# Fitting a nanobody to a pneumococcal protein's helical face

The surface this nanobody covers is a largely hydrophobic helical face, edged by charged residues and a C-terminal tail. It belongs to a peptidoglycan binding-like domain-containing protein from Streptococcus pneumoniae.

Target: MVDRARMLLVQHFLHAFGILHNAPDGSWGPISINACKFYQAHNNLQQTGLPDEATFVSIVNKSFLAGSR

Starting nanobody: EVQLVESGGGLVQPGGSLRLSCAASGRTFSIFAVGWFRQAPGKGRELVASILWKQGLTYYPDSVEGRFTISRDNAKRMVYLQMNSLRAEDTAVYYCAATTLVGTRGGYSYWGQGTQVTVSS

Predicted structure:
């Protein structure tokens, strides 16, 4: 189960990455599905198009582990 | 640049609670998200909570959901981790981290020095 708050959270990360171009709104339609699949494909994840646990963990780790100082 | 300093670690009994604090300084307006990570001996670093700095949206992995709560106070430039119902497997060094993500070119990530949490009888 993925609630609206968690969908919105993932949308904010994908938007910050430049993958999701629409403003985060908490709705998981075709644009969000495609953006999610794009991220998943480029990060060796199953291309579910859903903000599943593996995708959440990957996004957060990539956000914090890249370019550390 | 952003500097982060953790505090609040210590020794606690199983079932107990502990609250970690993370003080942020420097260019804190550029922070996109803050996370708490932990690393136990011989293991990799594991995310246990994150929060979007501006929006306040939170994320928790299943291992801590319902037990840990992240919060922030933008005015005081503080991030907190409330840890309840602590277990031996929560024993680790806990790190506060911030990321400044800026488009597809990325940003910088900043890390504190860590604070030890030990859950033991």

However plausible, all structures and binding effects here are computed predictions, not measurements. Numbering is sequential, without an antibody scheme. Mutated residues are the binder's, and their contact partners are the target's. Each trial builds on, and is compared with, the best design so far.

## Trial 1: Thr99→Val

Thr99 in CDR3 rests against Ser63 and Phe64 and hydrogen-bonds to Ser63's backbone. How does Thr99→Val change predicted binding?

It leaves binding about as is. The similarly shaped valine keeps the packing, so the lost hydrogen bond seems dispensable. Threonine stays.

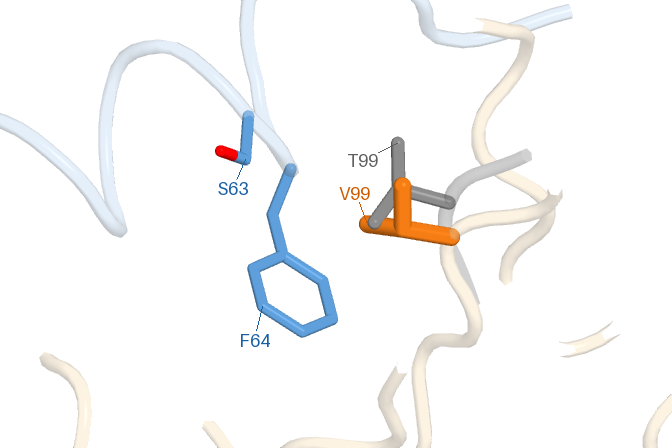
Thr99→Val beside Ser63 and Phe64, with the old side chain gray, the new one orange and target residues blue. Only one of the repeated predictions is pictured each time, with dashes for its possible hydrogen bonds; the text goes by what most predictions agree on, which may be fewer bonds.

## Trial 2: Thr99→Lys

At the same site against Ser63 and Phe64, is Thr99→Lys predicted to be beneficial, detrimental or neutral?

Detrimental, and it is dropped. No reliable pose emerges, but a long, charged chain probably fits poorly where short ones sit comfortably.

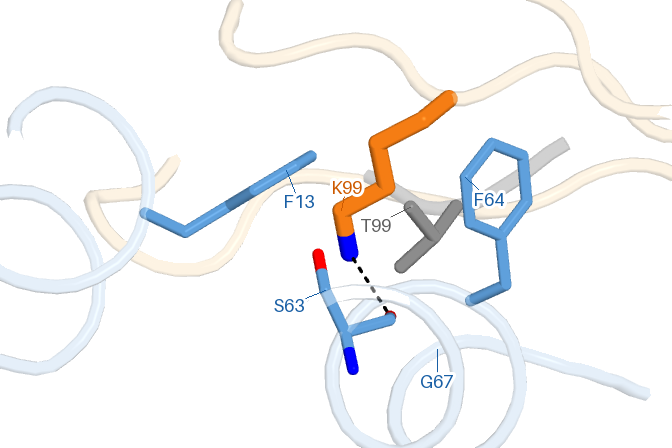
Thr99→Lys with Phe13, Ser63, Phe64 and Gly67.

## Trial 3: Thr104→Val

Thr104 in CDR3 only grazes Ala16 and Phe17. Could Thr104→Val cost some predicted grip?

No, the grip stays much as before. Valine brushes Phe17 and Gly18, apparently too lightly to matter, and is not kept.

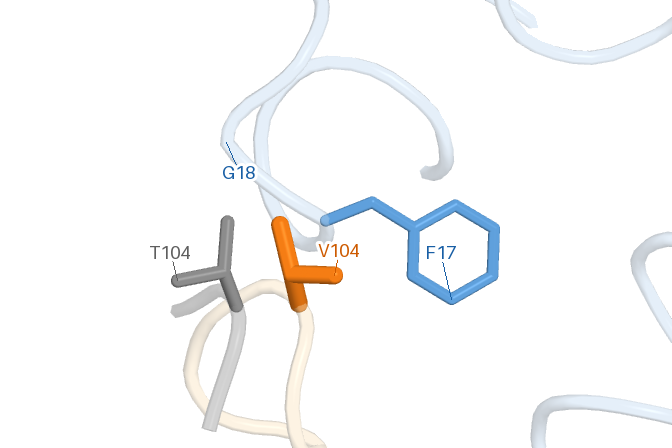
Thr104→Val near Phe17 and Gly18.

## Trial 4: Ser109→Asp

Ser109 in CDR3 hydrogen-bonds to the backbones of Ser63, Phe64 and Gly67, and touches Phe64 and Ser68. Is predicted binding lost with Ser109→Asp?

Yes, it declines sharply, leaving the pose uncertain. Aspartate may be too large, and its charge unwelcome near backbone carbonyls. Serine stays.

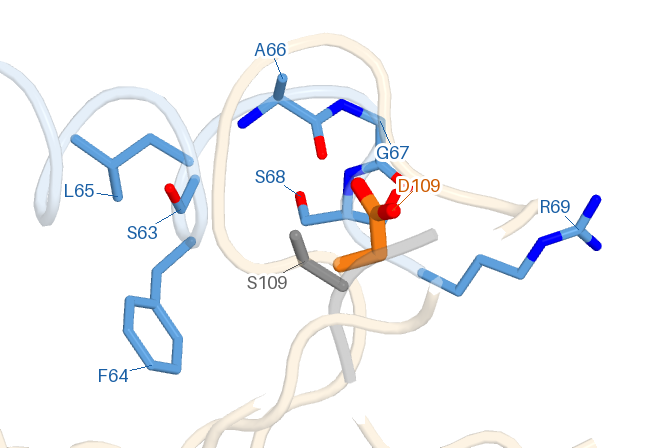
Ser109→Asp overlaid on the earlier pose, beside Ser63 through Arg69.

## Trial 5: Phe32→Met, Ala97→His, Val102→Glu

Phe32 in CDR1 lies against His12, Phe13 and Ala16. Framework Ala97 meets Phe64 at the base of CDR3, where Val102 skims Ala16. Does the variant with Phe32→Met, Ala97→His and Val102→Glu retain, exceed or fall short of the current predicted binding?

It falls far short, has no dependable pose and is discarded. Losing an aromatic ring, crowding Phe64 or adding charge could each contribute, but none is isolated.

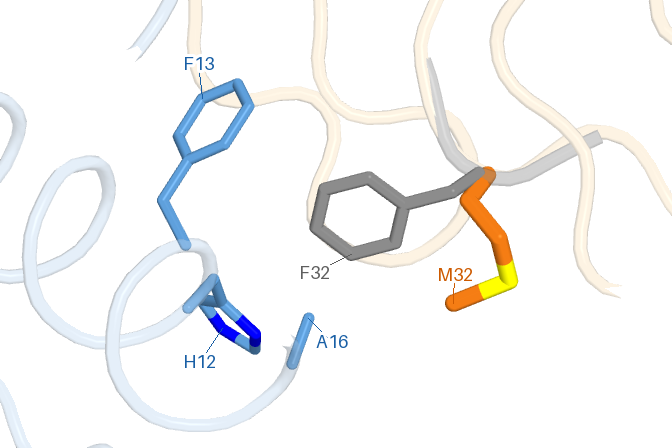
Phe32→Met overlaid on the earlier pose, with His12, Phe13 and Ala16.

## Trial 6: Gln55→Glu, Tyr108→Lys, Ser109→Ala

Gln55 in CDR2 hydrogen-bonds to His12, Tyr108 in CDR3 to Arg69, and Ser109 to the backbone around Phe64. How do Gln55→Glu, Tyr108→Lys and Ser109→Ala change predicted binding?

They leave it about level and are not adopted. Glu55 still touches His12 and Ala109 touches Phe64, while Lys108 finds no lasting partner. The lost hydrogen bonds seem nonessential, though opposing effects could cancel.

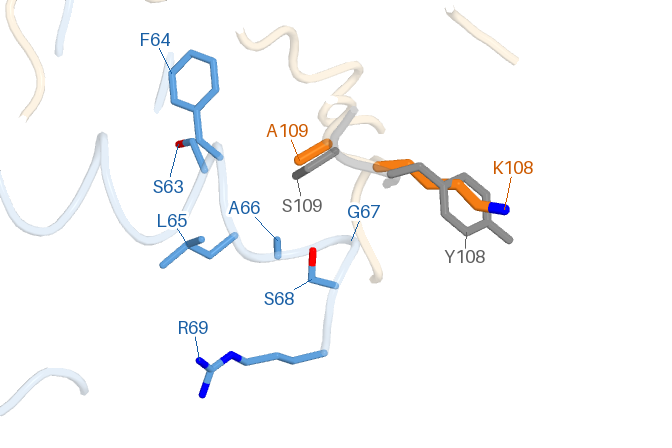
Ser109→Ala and Tyr108→Lys beside Ser63 through Arg69.

## Trial 7: Gly106→Ile

Gly106 in CDR3 has no stable contact with the target. Is Gly106→Ile predicted to be beneficial, detrimental or neutral?

Beneficial, and it is carried forward. Isoleucine lies against Ala16 and Phe17 and makes a backbone-to-backbone hydrogen bond with Ala16. Covering this hydrophobic patch probably helps, as may stiffening the loop. Elsewhere, the binder's Ala33, Arg105 and Tyr108 gain contacts with Phe13, Gly18 and Gly67 respectively, while its Trp111 loses packing on Phe64 and Leu65.

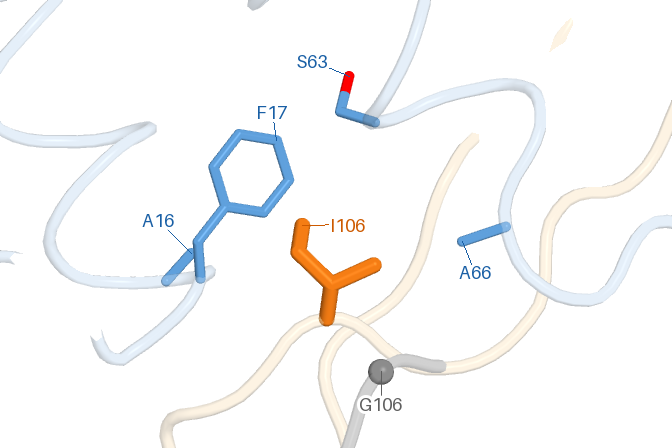
Gly106→Ile near Ala16 and Phe17, with the old binder overlaid on the new pose.

## Trial 8: Leu57→Ile

Leu57 in CDR2 leans on Leu8 and Leu9. Could Leu57→Ile cost some predicted grip?

Yes, the grip loosens, so leucine stays. Isoleucine touches the same two residues, and the contacts do not explain the decline.

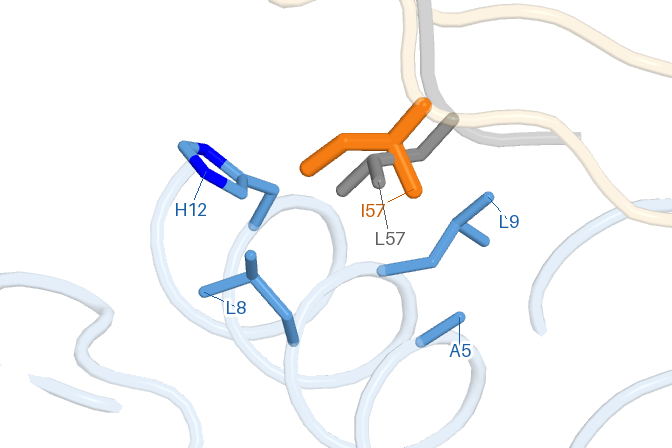
Leu57→Ile with Ala5, Leu8, Leu9 and His12.

## Trial 9: Thr99→Val

Thr99 still touches Ser63 and Phe64 and bonds to Ser63's backbone. With the binder's Ile106 in place, is predicted binding lost with Thr99→Val?

No, it is roughly preserved. Valine again keeps the packing, though the binder's Ala33 loses Phe13 and its Ser109 loses the bond to Ser63. Shape seems to matter more here than the hydroxyl. Threonine stays.

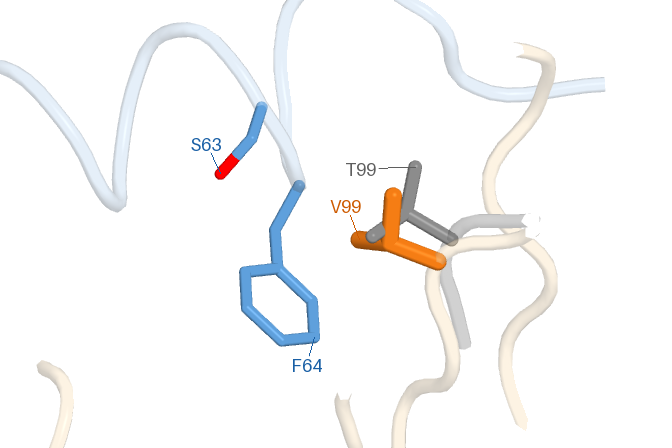
Thr99→Val against Ser63 and Phe64.

## Trial 10: Ala33→Gly

Ala33 in CDR1 sits against Phe13. Does the Ala33→Gly variant retain, exceed or fall short of the current predicted binding?

It falls short and is dropped. Glycine merely grazes Phe64, and removing the methyl group may leave a gap or loosen the loop.

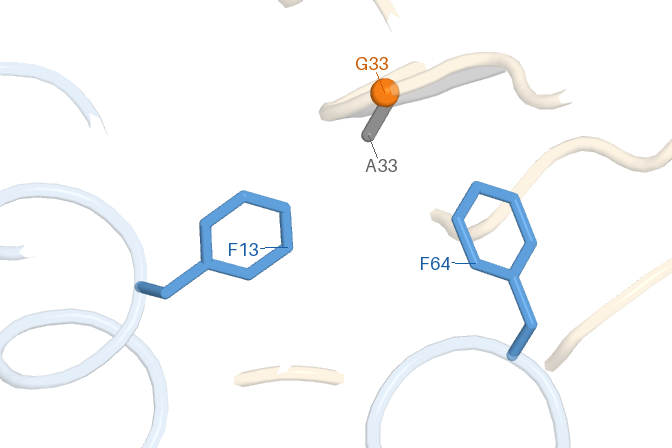
Ala33→Gly with Phe13 and Phe64.

## Trial 11: Tyr108→His

Tyr108 now rests on Gly67 and Arg69 in the target's tail. How does Tyr108→His change predicted binding?

It makes little difference. Histidine only brushes Gly67, while the binder's Ser109 regains a backbone hydrogen bond there. This edge position appears tolerant. Tyrosine stays.

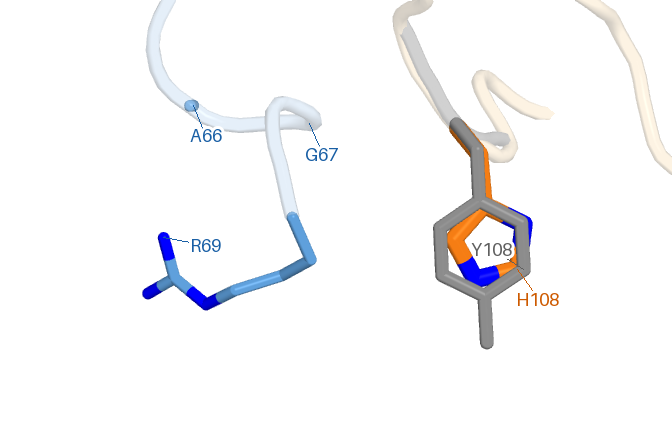
Tyr108→His near Ala66, Gly67 and Arg69.

## Trial 12: Ala33→Asp

Ala33 still faces the ring of Phe13. Is Ala33→Asp predicted to be beneficial, detrimental or neutral?

Strongly detrimental, and it is discarded. The pose is unresolved, but burying a carboxylate among aromatic rings is probably costly. With glycine's result, this suggests a small, nonpolar site.

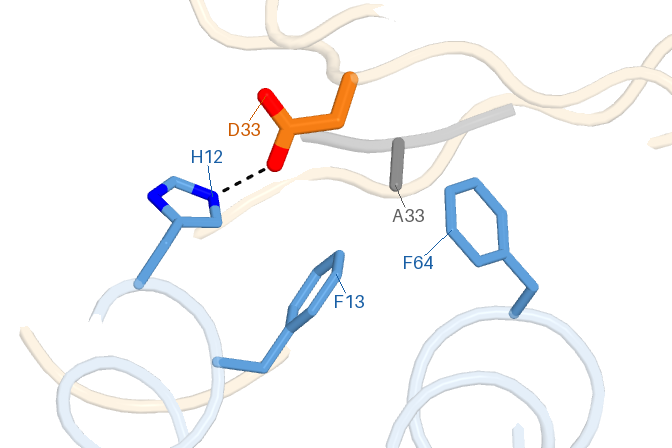
Ala33→Asp with His12, Phe13 and Phe64.

## Trial 13: Leu57→Ile, Thr58→Ala, Thr99→Val

In CDR2, Leu57 contacts Leu8 and Leu9, and Thr58 skims Leu9. Thr99 meets Ser63 and Phe64. Could Leu57→Ile, Thr58→Ala and Thr99→Val together cost some predicted grip?

No, the grip tightens, and all three are carried forward. Ile57 now touches Ala5 and Leu8, Ala58 still skims Leu9, and Val99 keeps the packing without the hydrogen bond. The binder's Tyr59 switches its hydrogen bond from Glu53 to Arg6, its Leu47 gains Phe56, and its Ala33 gains Phe64.

Alone, Ile57 was unfavorable and Val99 neutral. A slight reseating of the binder may explain the gain, but Ala58 is never tested alone and cannot be given the credit.

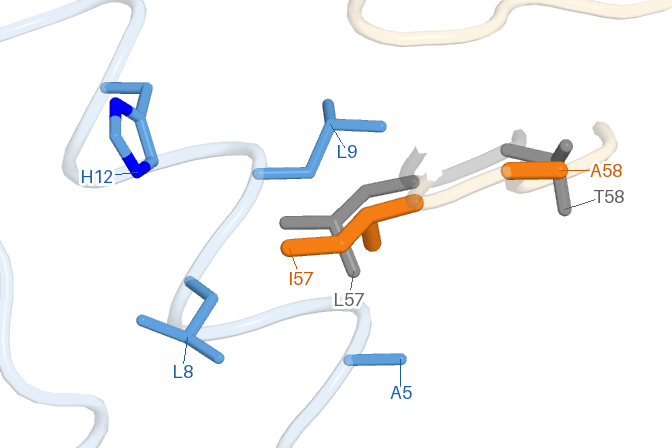
Leu57→Ile and Thr58→Ala with Ala5, Leu8, Leu9 and His12.

## Trial 14: Val34→Gly, Tyr108→Asn, Ser109→Leu

Val34, beside CDR1's Ala33, grazes Phe64, and Tyr108 grazes Gly67. Ser109 touches Phe64 and bonds to the backbones of Phe64, Gly67 and Arg69. Is predicted binding lost with Val34→Gly, Tyr108→Asn and Ser109→Leu?

Yes, it declines steeply, no trustworthy pose remains, and the set is dropped. Leucine could crowd the tail and glycine could weaken the nanobody's core, but the effects cannot be separated.

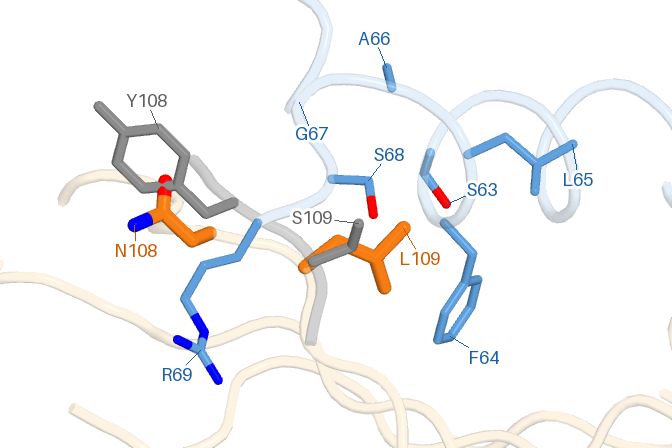
Ser109→Leu and Tyr108→Asn overlaid on the earlier pose, beside Ser63 through Arg69.

## Trial 15: Ser109→Thr

Ser109 retains those contacts with Phe64, Gly67 and Arg69. Does the Ser109→Thr variant retain, exceed or fall short of the current predicted binding?

It falls short, so serine stays. Threonine keeps the bond to Phe64 and touches Gly67, but the backbone pairing with Gly67 and Arg69 disappears. Farther away, the binder's Tyr59 swings back from Arg6 to Glu53. Even one extra methyl group seems to crowd this site.

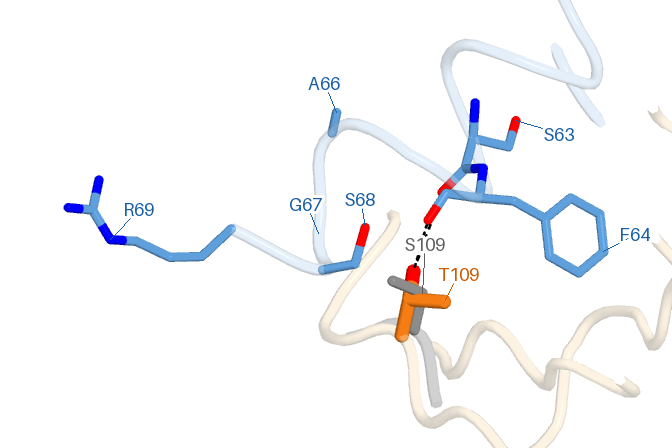
Ser109→Thr with Ser63, Phe64 and Ala66 through Arg69.

## Trial 16: Tyr59→Met

Tyr59 in CDR2 hydrogen-bonds to Arg6 and lies against Arg6 and Phe56. How does Tyr59→Met change predicted binding?

It boosts binding and is carried forward. Methionine gives up the hydrogen bond, keeps both packing partners and adds Ala5. A flexible, nonpolar chain probably fits this space better than a rigid ring.

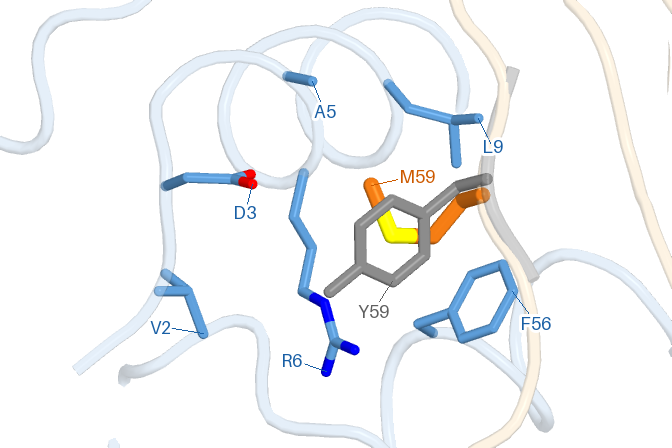
Tyr59→Met with Ala5, Arg6, Leu9 and Phe56.

## Trial 17: Val99→Leu

Val99 sits against Phe64. Is Val99→Leu predicted to be beneficial, detrimental or neutral?

Strongly detrimental, with no credible pose, so valine stays. Since threonine and valine both fit while lysine and leucine fare worse, the site probably requires a short, beta-branched side chain.

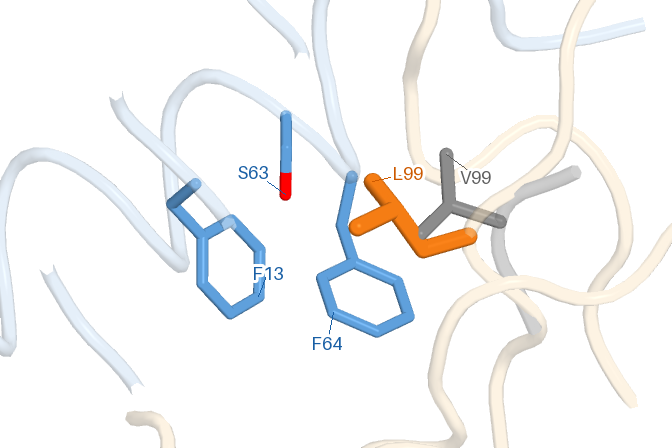
Val99→Leu overlaid on the earlier pose, with Phe13, Ser63 and Phe64.

## What this target wants

The best design overall comes from trial 16 and carries Leu57→Ile, Thr58→Ala, Tyr59→Met, Thr99→Val and Gly106→Ile. Its interface is modelled with confidence, and its predicted binding is far better than the starting design's.

Final nanobody: EVQLVESGGGLVQPGGSLRLSCAASGRTFSIFAVGWFRQAPGKGRELVASILWKQGIAMYPDSVEGRFTISRDNAKRMVYLQMNSLRAEDTAVYYCAAVTLVGTRIGYSYWGQGTQVTVSS

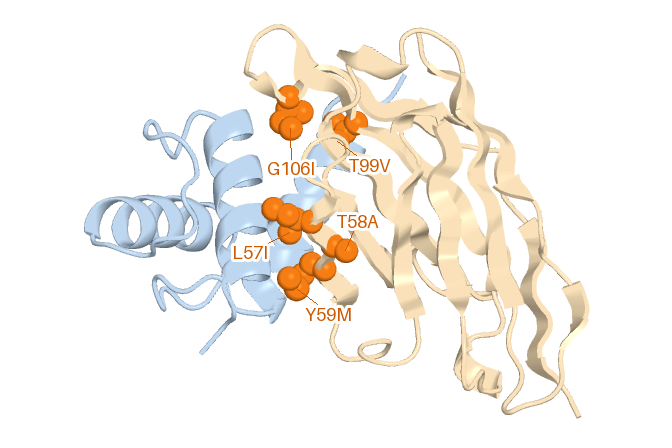
The final complex, with the target pale blue, the binder pale orange and side chains that differ from the start as orange spheres.

The predictions favor close, nonpolar coverage of the helices. The binder's Phe37, Ala97, Val99, Ser109 and Trp111 surround the target's Phe64. Its Phe32 and Leu52 cover His12 and Phe13, and its Leu47 meets Phe56 and Val60, although several of these positions are untested. The clearest single gains come from hydrophobic chains: isoleucine at binder position 106, over Ala16 and Phe17, and methionine at 59, against Ala5, Arg6 and Phe56.

At the binder's tight sites, the predictions favor alanine at 33, valine or threonine at 99, and serine at 109, where alanine is tolerated in one combination. Isoleucine at 57 is favored only alongside Ala58 and Val99, while 104 and 108 seem more forgiving. The changes to avoid are added charge or bulk at 33, 99 and 109, and glycine at 33.